The target is a hydrogenase maturation protease from Actinomycetes: MTGRIVVIGVGNPLRGDDGVGPAVVEALRGRVPDDIALAVSDGEPGRMLELWRGADIAVVVEALLLHPARPGELHTLTAAEVAGRARGTASTHALGLGECLALAEALDLLPRKVIVHAVEVADVELGTGLSEPVRSALPELIERTATSVRRAGEENHQRRTSGGAPLP

The starting design is a helical minibinder of 71 residues: DRRRRRRRRRDDDERNREMIDIAWRLARLAHRLPGHLRHLARRILEDLLERLEEAGRDDDVEEIRRLLRAR

This is the structural model for those sequences.
């Protein structure tokens, strides 16, 4: 369908604060329309290319590992902002979301719109559970993500009613 | 059950075409990428070629490998 929207929670729930992306996706289940695709990925670039191929809008949620970090600090970034960062500023996983986005752009596989919601984290050590700063930021991160999804859905509805036949 | 088999074959064919498209883009463009993205592109490409071989797309895989050797 025109206007496909995908939400991708990037991270590893077994790596502390790196579980924040998946946690947001789980919080959205049942809270977004059924035609919104929800996915969790460990950030592996091939899988990311597959997940956003054919999407009109992709909303990505992830941990942003920085040294030094202000744990819990939230960012909303475009694909270009993430892809243009130095390795250290965009490296949240083994392969880094910034590298995936740069590659997708070079391959002409980026969706029309990519929105990245990130929360700063200080480490992603083995273990389950979110640190207190990240846990405290989680409600706002969920709300920012839900707002992006609602806005994307409204854009799709307006484009359908102004520019094309209704969906069956 | 013939309709279910036709749909599955069409879905598999579409997935293979998607993988071939991504693989061709990687093969054509990898050499122009920065070094770290080039290494990433090569890893993704090899995974796609293996999956395409498993799907019986040996001719497509060989053509892509031929391009890679020419670069």
């Amino acid at each position: 369908m025109t206007g496909r929207i995908v939400v991708i929670g990037v991270g590893n729930p077994l790596r502390g604060d790196d579980g924040v992306g998946p946690a947001v996706v789980e919080a959205l289940r049942g809270r977004v329309p059924d035609d919104i695709a929800l996915a969790v990925s460990d950030g592996e670039p091939g899988r990311m290319l597959e997940l956003w191929r054919g999407a009109d809008i992709a909303v990505v949620v992830e941990a942003l590992l920085l040294h030094p970090a202000r744990p819990g600090e939230l960012h909303t970034l475009t694909a270009a902002e993430v892809a243009g960062r130095a390795r250290g500023t965009a490296s949240t996983h083994a392969l880094g979301l910034g590298e995936c986005l740069a590659l997708a752009e070079a391959l002409d596989l980026l969706p029309r719109k990519v929105i990245v919601h990130a929360v700063e984290v200080a480490d992603v050590e083995l273990g389950t559970g979110l640190s207190e700063p990240v846990r405290s930021a989680l409600p706002e991160l969920i709300e920012r993500t839900a707002t992006s999804v609602r806005r994307a859905g409204e854009e799709n509805h307006q484009r359908r009613t102004s520019g094309g036949a209704p969906l069956p | 059950d013939r309709r279910r088999r036709r749909r599955r074959r069409r879905d598999d064919d579409e997935r293979n075409r998607e993988m071939i498209d991504i693989a061709w883009r990687l093969a054509r463009l990898a050499h122009r990428l920065p070094g770290h993205l080039r290494h990433l592109a090569r890893r993704i490409l090899e995974d796609l070629l293996e999956r395409l071989e498993e799907a019986g797309r040996d001719d497509d895989v060989e053509e892509i490998r031929r391009l890679l050797r020419a670069r």

The site has a nonpolar part, formed by target Pro45, Ala102, Leu103, Leu107 and Leu109, and a charged edge bearing target Glu50 and Arg53. The binder covers the nonpolar part mainly with Leu26 and Leu29 from its first helix and Leu37, Leu40 and Ile44 from its second. At the edge, binder Glu18 and Asp21 form salt bridges with target Arg53, and binder Arg51 pairs with target Glu50. All structures and binding outcomes here are in silico predictions from a model's assessment of the interface, not measurements.

Trial 1, Leu37Ala/Leu40Phe in the second helix, is strongly disfavored by the calculation. Originally, binder Leu37 lies against target Glu99 and Ala102, and binder Leu40 against target Pro45, Glu99 and Leu103. The variant cannot be placed reliably, so its contacts are unknown. Shrinking one side chain while enlarging its neighbor may spoil the fit, but the effects cannot be separated here.

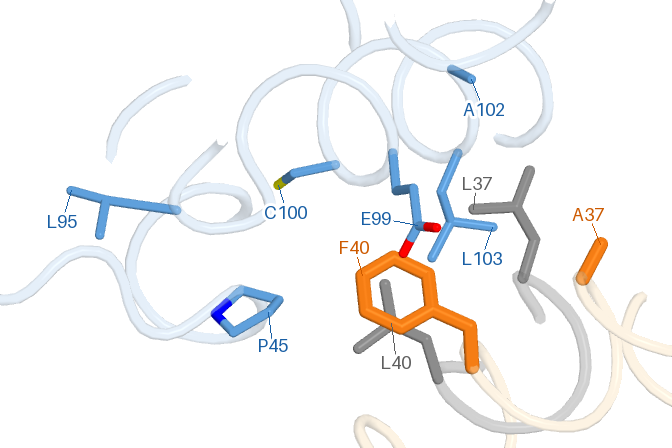
Leu37Ala/Leu40Phe near target Pro45, Glu99, Ala102 and Leu103, with old side chains gray, new ones orange and target residues blue. In every panel, a dashed line is a polar contact in that particular model; only those that persist from model to model count as bonds in the text.

In trial 2, Asp21Asn, predicted binding is far weaker. The amide is nearly the size of the carboxylate but lacks the charge for a salt bridge with target Arg53, and no dependable bound arrangement emerges. Since little else changes, the negative charge at this first-helix position appears to be important.

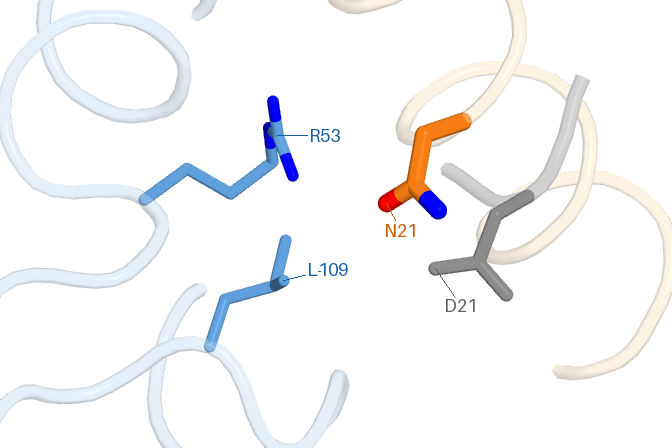
Asp21Asn with target Arg53 and Leu109.

Trial 3 introduces Leu26Phe, which is inferior by the score. The ring keeps the leucine's contacts with target Leu103 and Leu107 and also reaches target Leu49. Elsewhere, binder Leu33 gains nonpolar contacts, but binder Ile44 leaves target Gly46 and binder Arg25 approaches the like charge of target Arg53. The rigid ring may gain its reach by unsettling its surroundings.

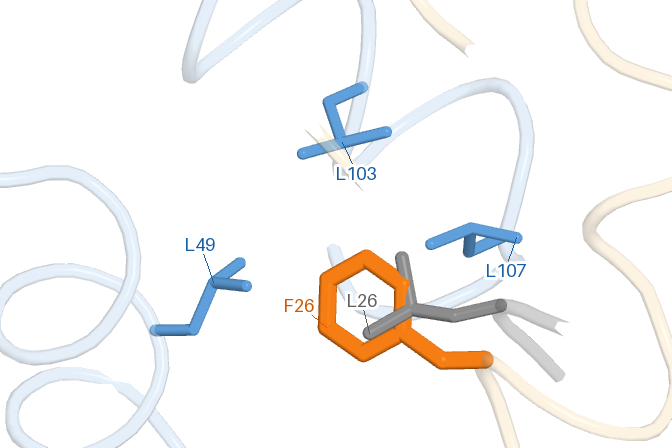
Leu26Phe with target Leu49, Leu103 and Leu107.

Leu26Met, in trial 4, is predicted to be neutral. Methionine retains target Leu107 while giving up Leu103, so a flexible nonpolar chain seems adequate here. Binder Arg25 again nears target Arg53, which makes that repulsion an unlikely sole explanation for the phenylalanine result. The starting design remains the running best.

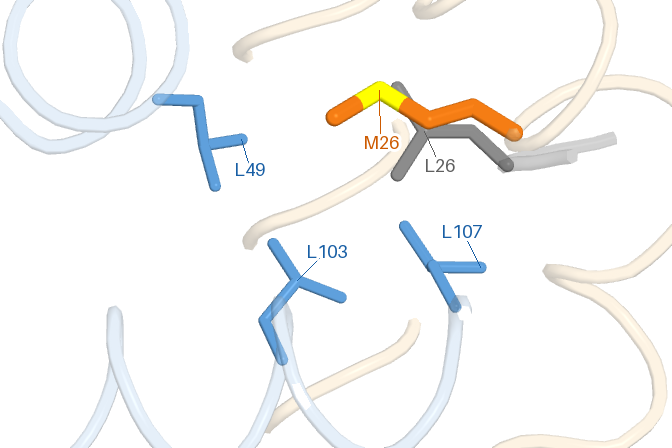
Leu26Met beside target Leu49, Leu103 and Leu107.

Trial 5, Met19Gln in the first helix, is favored by the calculation and is carried forward. The methionine has no lasting contact, whereas glutamine rests against target Glu50 and hydrogen bonds to it. An amide donor suits a carboxylate, and this plausibly accounts for the gain. The surroundings also adjust: binder Arg51 loses its salt bridge to target Glu50, binder Glu18 comes close to that same acid, binder Arg15 meets target Arg47, and binder Ile44 trades target Gly46 for Leu49.

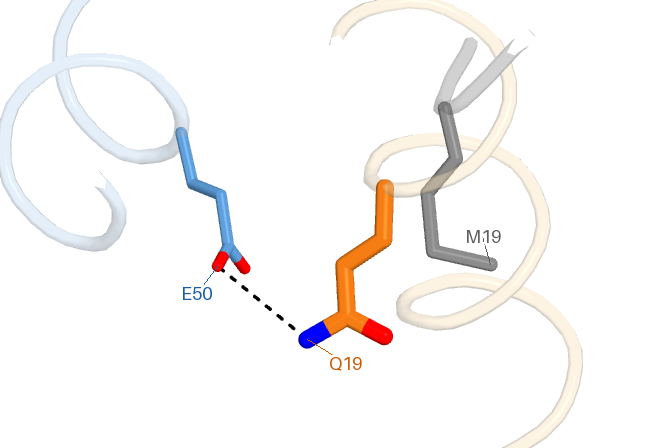
Met19Gln with target Glu50.

With Leu26Gly/Leu29Ala in trial 6, predicted binding is weaker than for the new running best. Both binder leucines press against target Leu107, which their small replacements only graze. Lost nonpolar cover is a likely cause, and glycine may also destabilize the first helix.

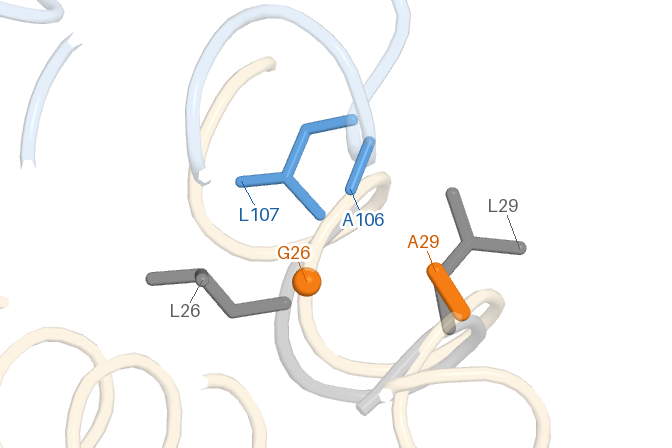
Leu26Gly/Leu29Ala near target Ala106 and Leu107.

Trial 7 makes the substitution Glu18Thr, which is superior by the score and joins the running best. The binder's glutamate touches target Arg53 but sits near the negative charge of target Glu50. Threonine, short and uncharged, fits against both. The benefit probably comes from relieving repulsion while preserving contact. An acid thus seems useful at binder position 21 yet costly one helical turn away.

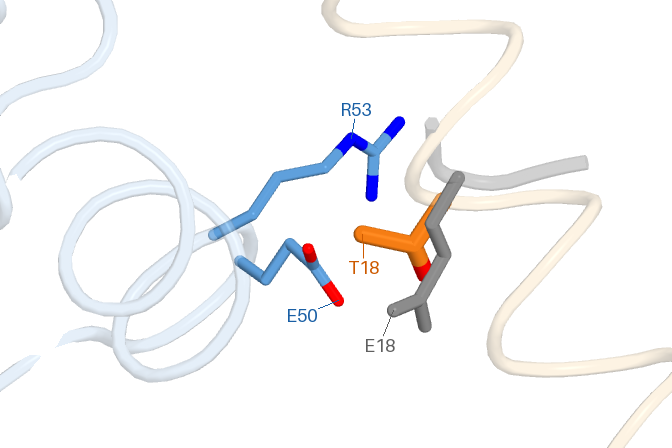
Glu18Thr with target Glu50 and Arg53.

Ile22Arg, in trial 8, is predicted to be severely deleterious. The isoleucine, on the first helix, nestles among target Leu49, Glu50 and Arg53, and the variant yields no trustworthy complex. Arginine could in principle pair with the glutamate, but a long cation probably fits poorly in a close space bordered by a leucine and another arginine.

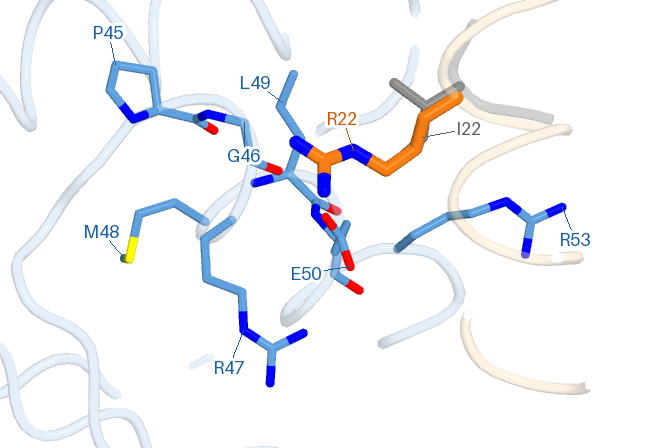
Ile22Arg laid onto the earlier design's pose, near target Leu49, Glu50 and Arg53.

Trial 9 applies Leu40Phe alone, and the calculation disfavors it. Phenylalanine still meets target Pro45 and Leu103 but loses the leucine's contact with target Glu99. The aliphatic shape appears to suit this surface better, and the ring may have contributed to the outcome of trial 1.

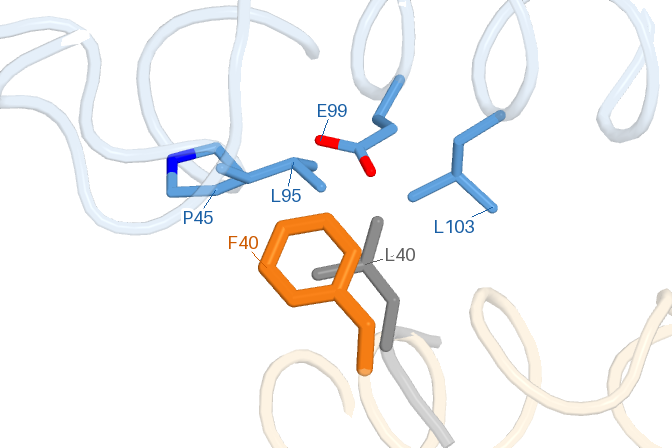
Leu40Phe with target Pro45, Leu95, Glu99 and Leu103.

In trial 10, Arg15Met/Arg25Trp/Leu37Tyr is far inferior by the score. Binder Arg15 lies along target Arg47 and forms a salt bridge with target Glu50, while methionine makes no persistent contact. Tryptophan at 25 stays against target Leu109 but drops the hydrogen bond to the backbone of target Leu107. Tyrosine at 37 touches target Ala102 and Leu103, as leucine does. New interactions elsewhere, including a restored bridge from binder Arg51 to target Glu50, do not compensate. The lost polar bonds are plausible causes, although no single substitution can be blamed.

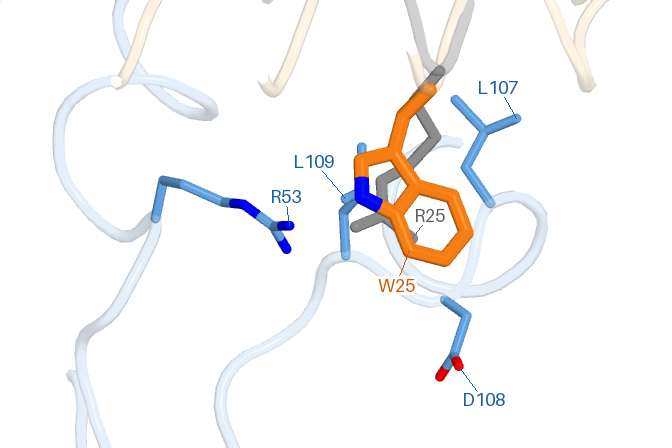
Arg25Trp with target Arg53, Leu107, Asp108 and Leu109.

Trial 11, Gln19Arg/Arg25Lys, leaves predicted binding about the same and is not retained. Arginine at 19 replaces the hydrogen bond to target Glu50 with a salt bridge. Lysine at 25 preserves both the bond to the backbone of target Leu107 and the contact with target Leu109. Each new side chain seems able to do the work of the old one.

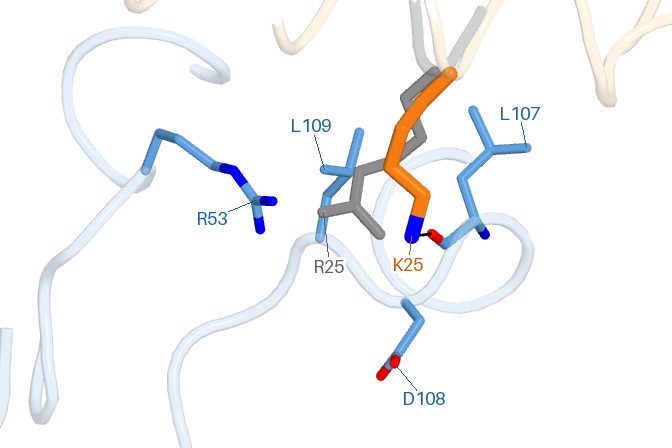
Arg25Lys beside target Arg53, Leu107, Asp108 and Leu109.

The calculation is indifferent to Arg25Leu/Leu33Val in trial 12, and the running best stands. Leucine at 25 keeps target Leu109 but cannot donate the side-chain hydrogen bond. In the loop after the first helix, binder Val33 settles on target Leu103, which the original leucine only brushes. Binder Arg32 also gains a salt bridge with target Asp108. Either the bond from position 25 is dispensable or such gains offset its loss.

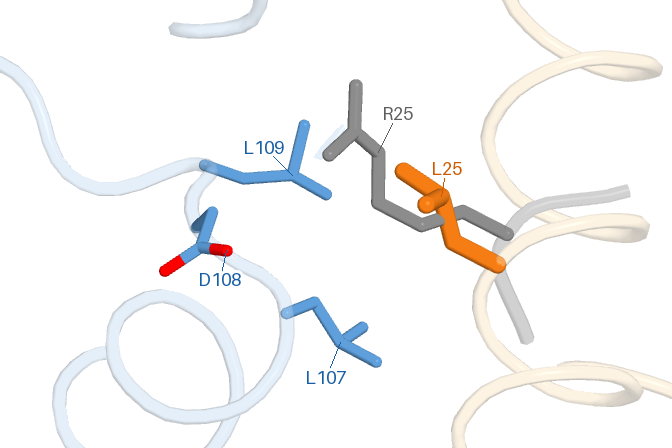
Arg25Leu with target Leu107, Asp108 and Leu109.

Trial 13 combines Asp12Gln/Leu33Met and is predicted to be beneficial, so both substitutions are kept. Binder position 12, in the first helix, has no stable target contact with either residue. At 33, a leucine that skims target Leu103 and Ala106 gives way to a methionine that lies firmly across both and reaches target Leu107. The longer, unbranched chain offers the visible explanation, though an indirect effect of removing the charge at 12 cannot be excluded.

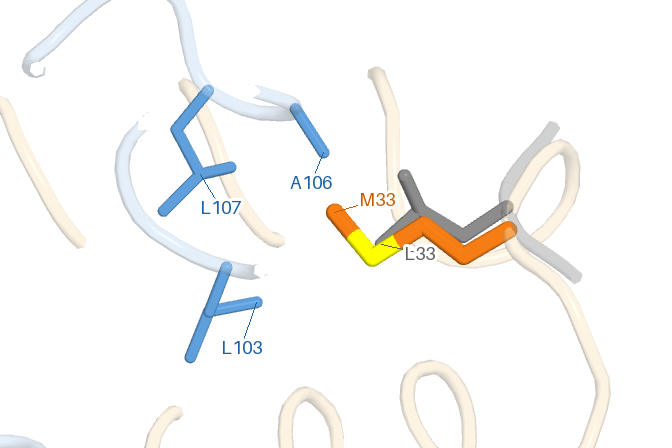
Leu33Met with target Leu103, Ala106 and Leu107.

Asp13Phe/Leu26Ile/Leu68Tyr, in trial 14, is roughly equal by the score and is set aside. Binder positions 13 and 68, in the first and third helices, do not engage the target before or after. Isoleucine at 26 maintains the contact with target Leu107, and binder Ile44 regains target Gly46. The aromatic rings add no direct contact, which is consistent with the unchanged result.

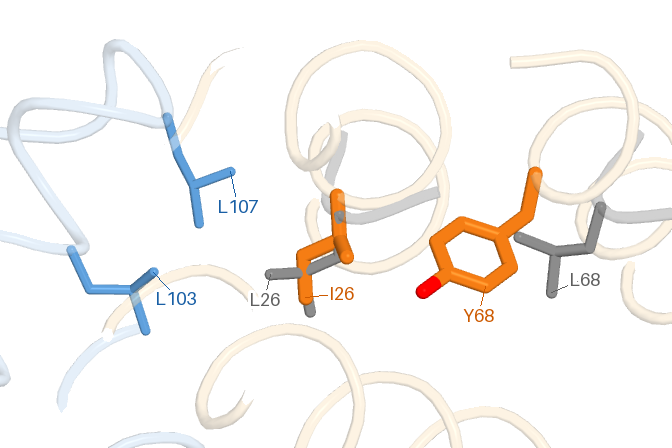
Leu26Ile/Leu68Tyr, shown with target Leu103 and Leu107.

For Ile22Leu/Met33Glu in trial 15, predicted binding is much weaker. Leucine at 22 holds target Leu49 but loses Glu50 and Arg53, and binder Arg15 and Thr18 no longer fit closely against target Glu50. Glutamate at 33 abandons target Leu103, Ala106 and Leu107, as might be expected of a charge offered a nonpolar surface. Both parts of the site lose contact, and their shares of the penalty are unresolved.

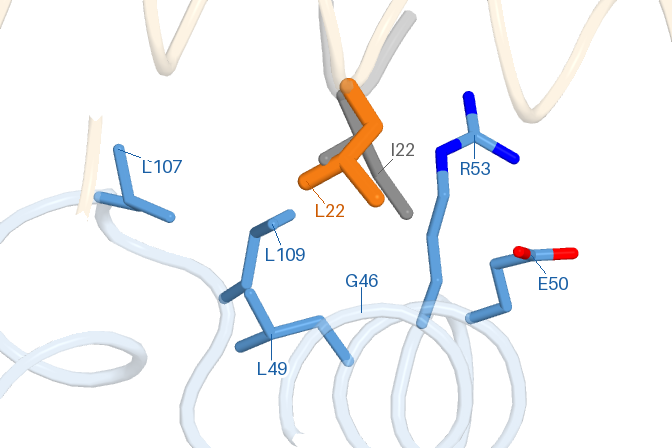
Ile22Leu near target Leu49, Glu50, Arg53 and Leu109.

Trial 16 isolates Leu26Ile, which is predicted to be neutral and is not adopted. As in trial 14, the isomer keeps target Leu107 and binder Ile44 picks up target Gly46. Position 26 appears to need a medium-sized nonpolar chain, with little preference about branching.

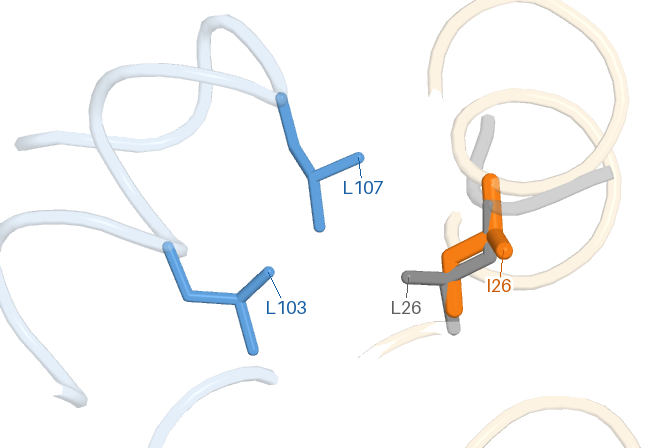
Leu26Ile with target Leu103 and Leu107.

In trial 17, the calculation disfavors Leu29Met/Leu37Glu. Methionine at 29 preserves the contact with target Leu107. Glutamate at 37 makes only glancing contact with target Ala102 and Leu103, where leucine sits squarely on the alanine, and binder Met33 slips off target Ala106. A new hydrogen bond from binder His36 to target Glu99 does not make up the difference. The carboxylate beside a nonpolar patch is the likelier liability, though it is not tested alone.

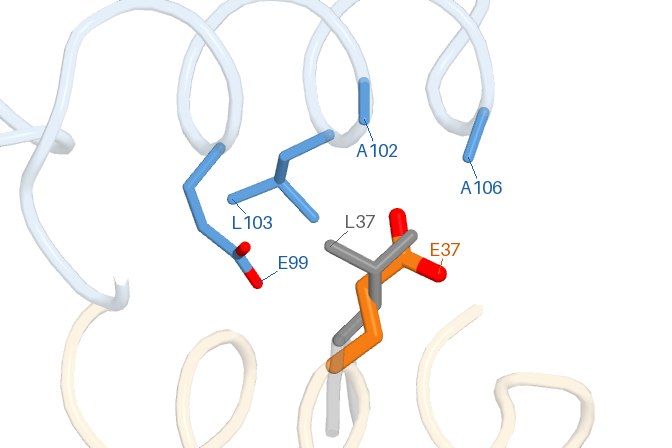
Leu37Glu with target Glu99, Ala102, Leu103 and Ala106.

Trial 18, Leu26Ile/Leu29Arg/Leu48Phe, gives stronger predicted binding and becomes the running best. Binder Ile26 and Arg29 both stay against target Leu107, the arginine presumably through its hydrocarbon stem. At position 48 in the second helix, leucine scarcely reaches target Glu50, whereas phenylalanine covers target Gly46 and Glu50. A glycine leaves backbone exposed, which can suit a flat ring. Binder Ile22 also gains target Leu109, and binder Asp47 is no longer near the like charge of target Glu44. Because Leu26Ile alone is neutral, the gain probably involves the other substitutions, with the contacts pointing to Phe48 without proving its role.

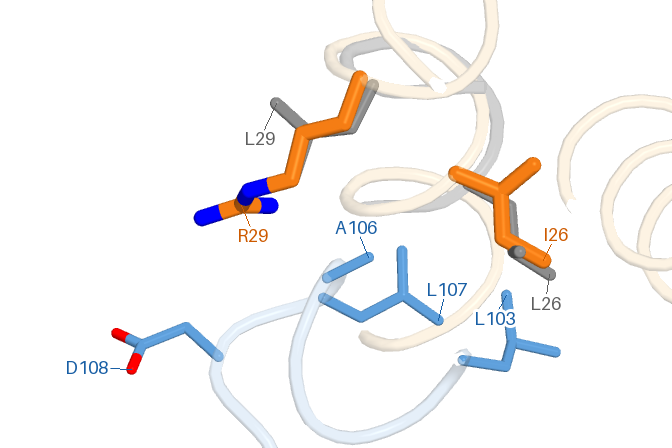
Leu26Ile/Leu29Arg with target Leu103, Ala106, Leu107 and Asp108.

The best design overall carries Asp12Gln/Glu18Thr/Met19Gln/Leu26Ile/Leu29Arg/Leu33Met/Leu48Phe and is far superior to the start by the score: DRRRRRRRRRDQDERNRTQIDIAWRIARRAHRMPGHLRHLARRILEDFLERLEEAGRDDDVEEIRRLLRAR

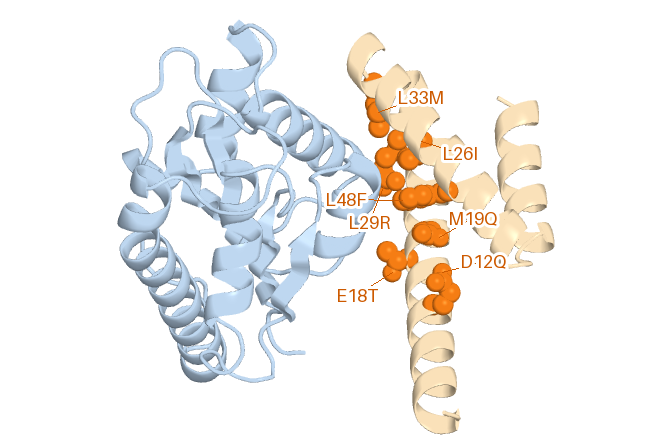
The final complex, with the target pale blue, the binder pale orange and side chains that differ from the start as orange spheres.

At the charged edge of this target, the predictions favor closely matched polar groups on the binder's first helix. These are a carboxylate at 21 for target Arg53, a small uncharged threonine at 18, and a hydrogen bond donor such as glutamine at 19 for target Glu50. Binder Arg15 also pairs with that glutamate, although its value is not isolated. Binder Ile22 supplies a compact nonpolar contact with target Leu49, Glu50 and Leu109. Position 25 seems more permissive, with arginine, lysine or leucine resting on target Leu109 in designs of similar standing.

Over target Pro45, Ala102, Leu103, Ala106 and Leu107, the predictions favor continuous nonpolar cover from the binder: a medium-sized chain at 26, a chain long enough to reach at 29, and leucines at 37 and 40, beside the unvaried Ile44. Binder Met33 and Phe48, each introduced alongside other substitutions, extend the cover in the favored designs. The changes to avoid are neutralizing position 21, placing arginine at 22, and putting phenylalanine at 26 or 40. On the evidence of combined substitutions, the predictions also argue against truncating 26 and 29 together and against acids at 33 or 37.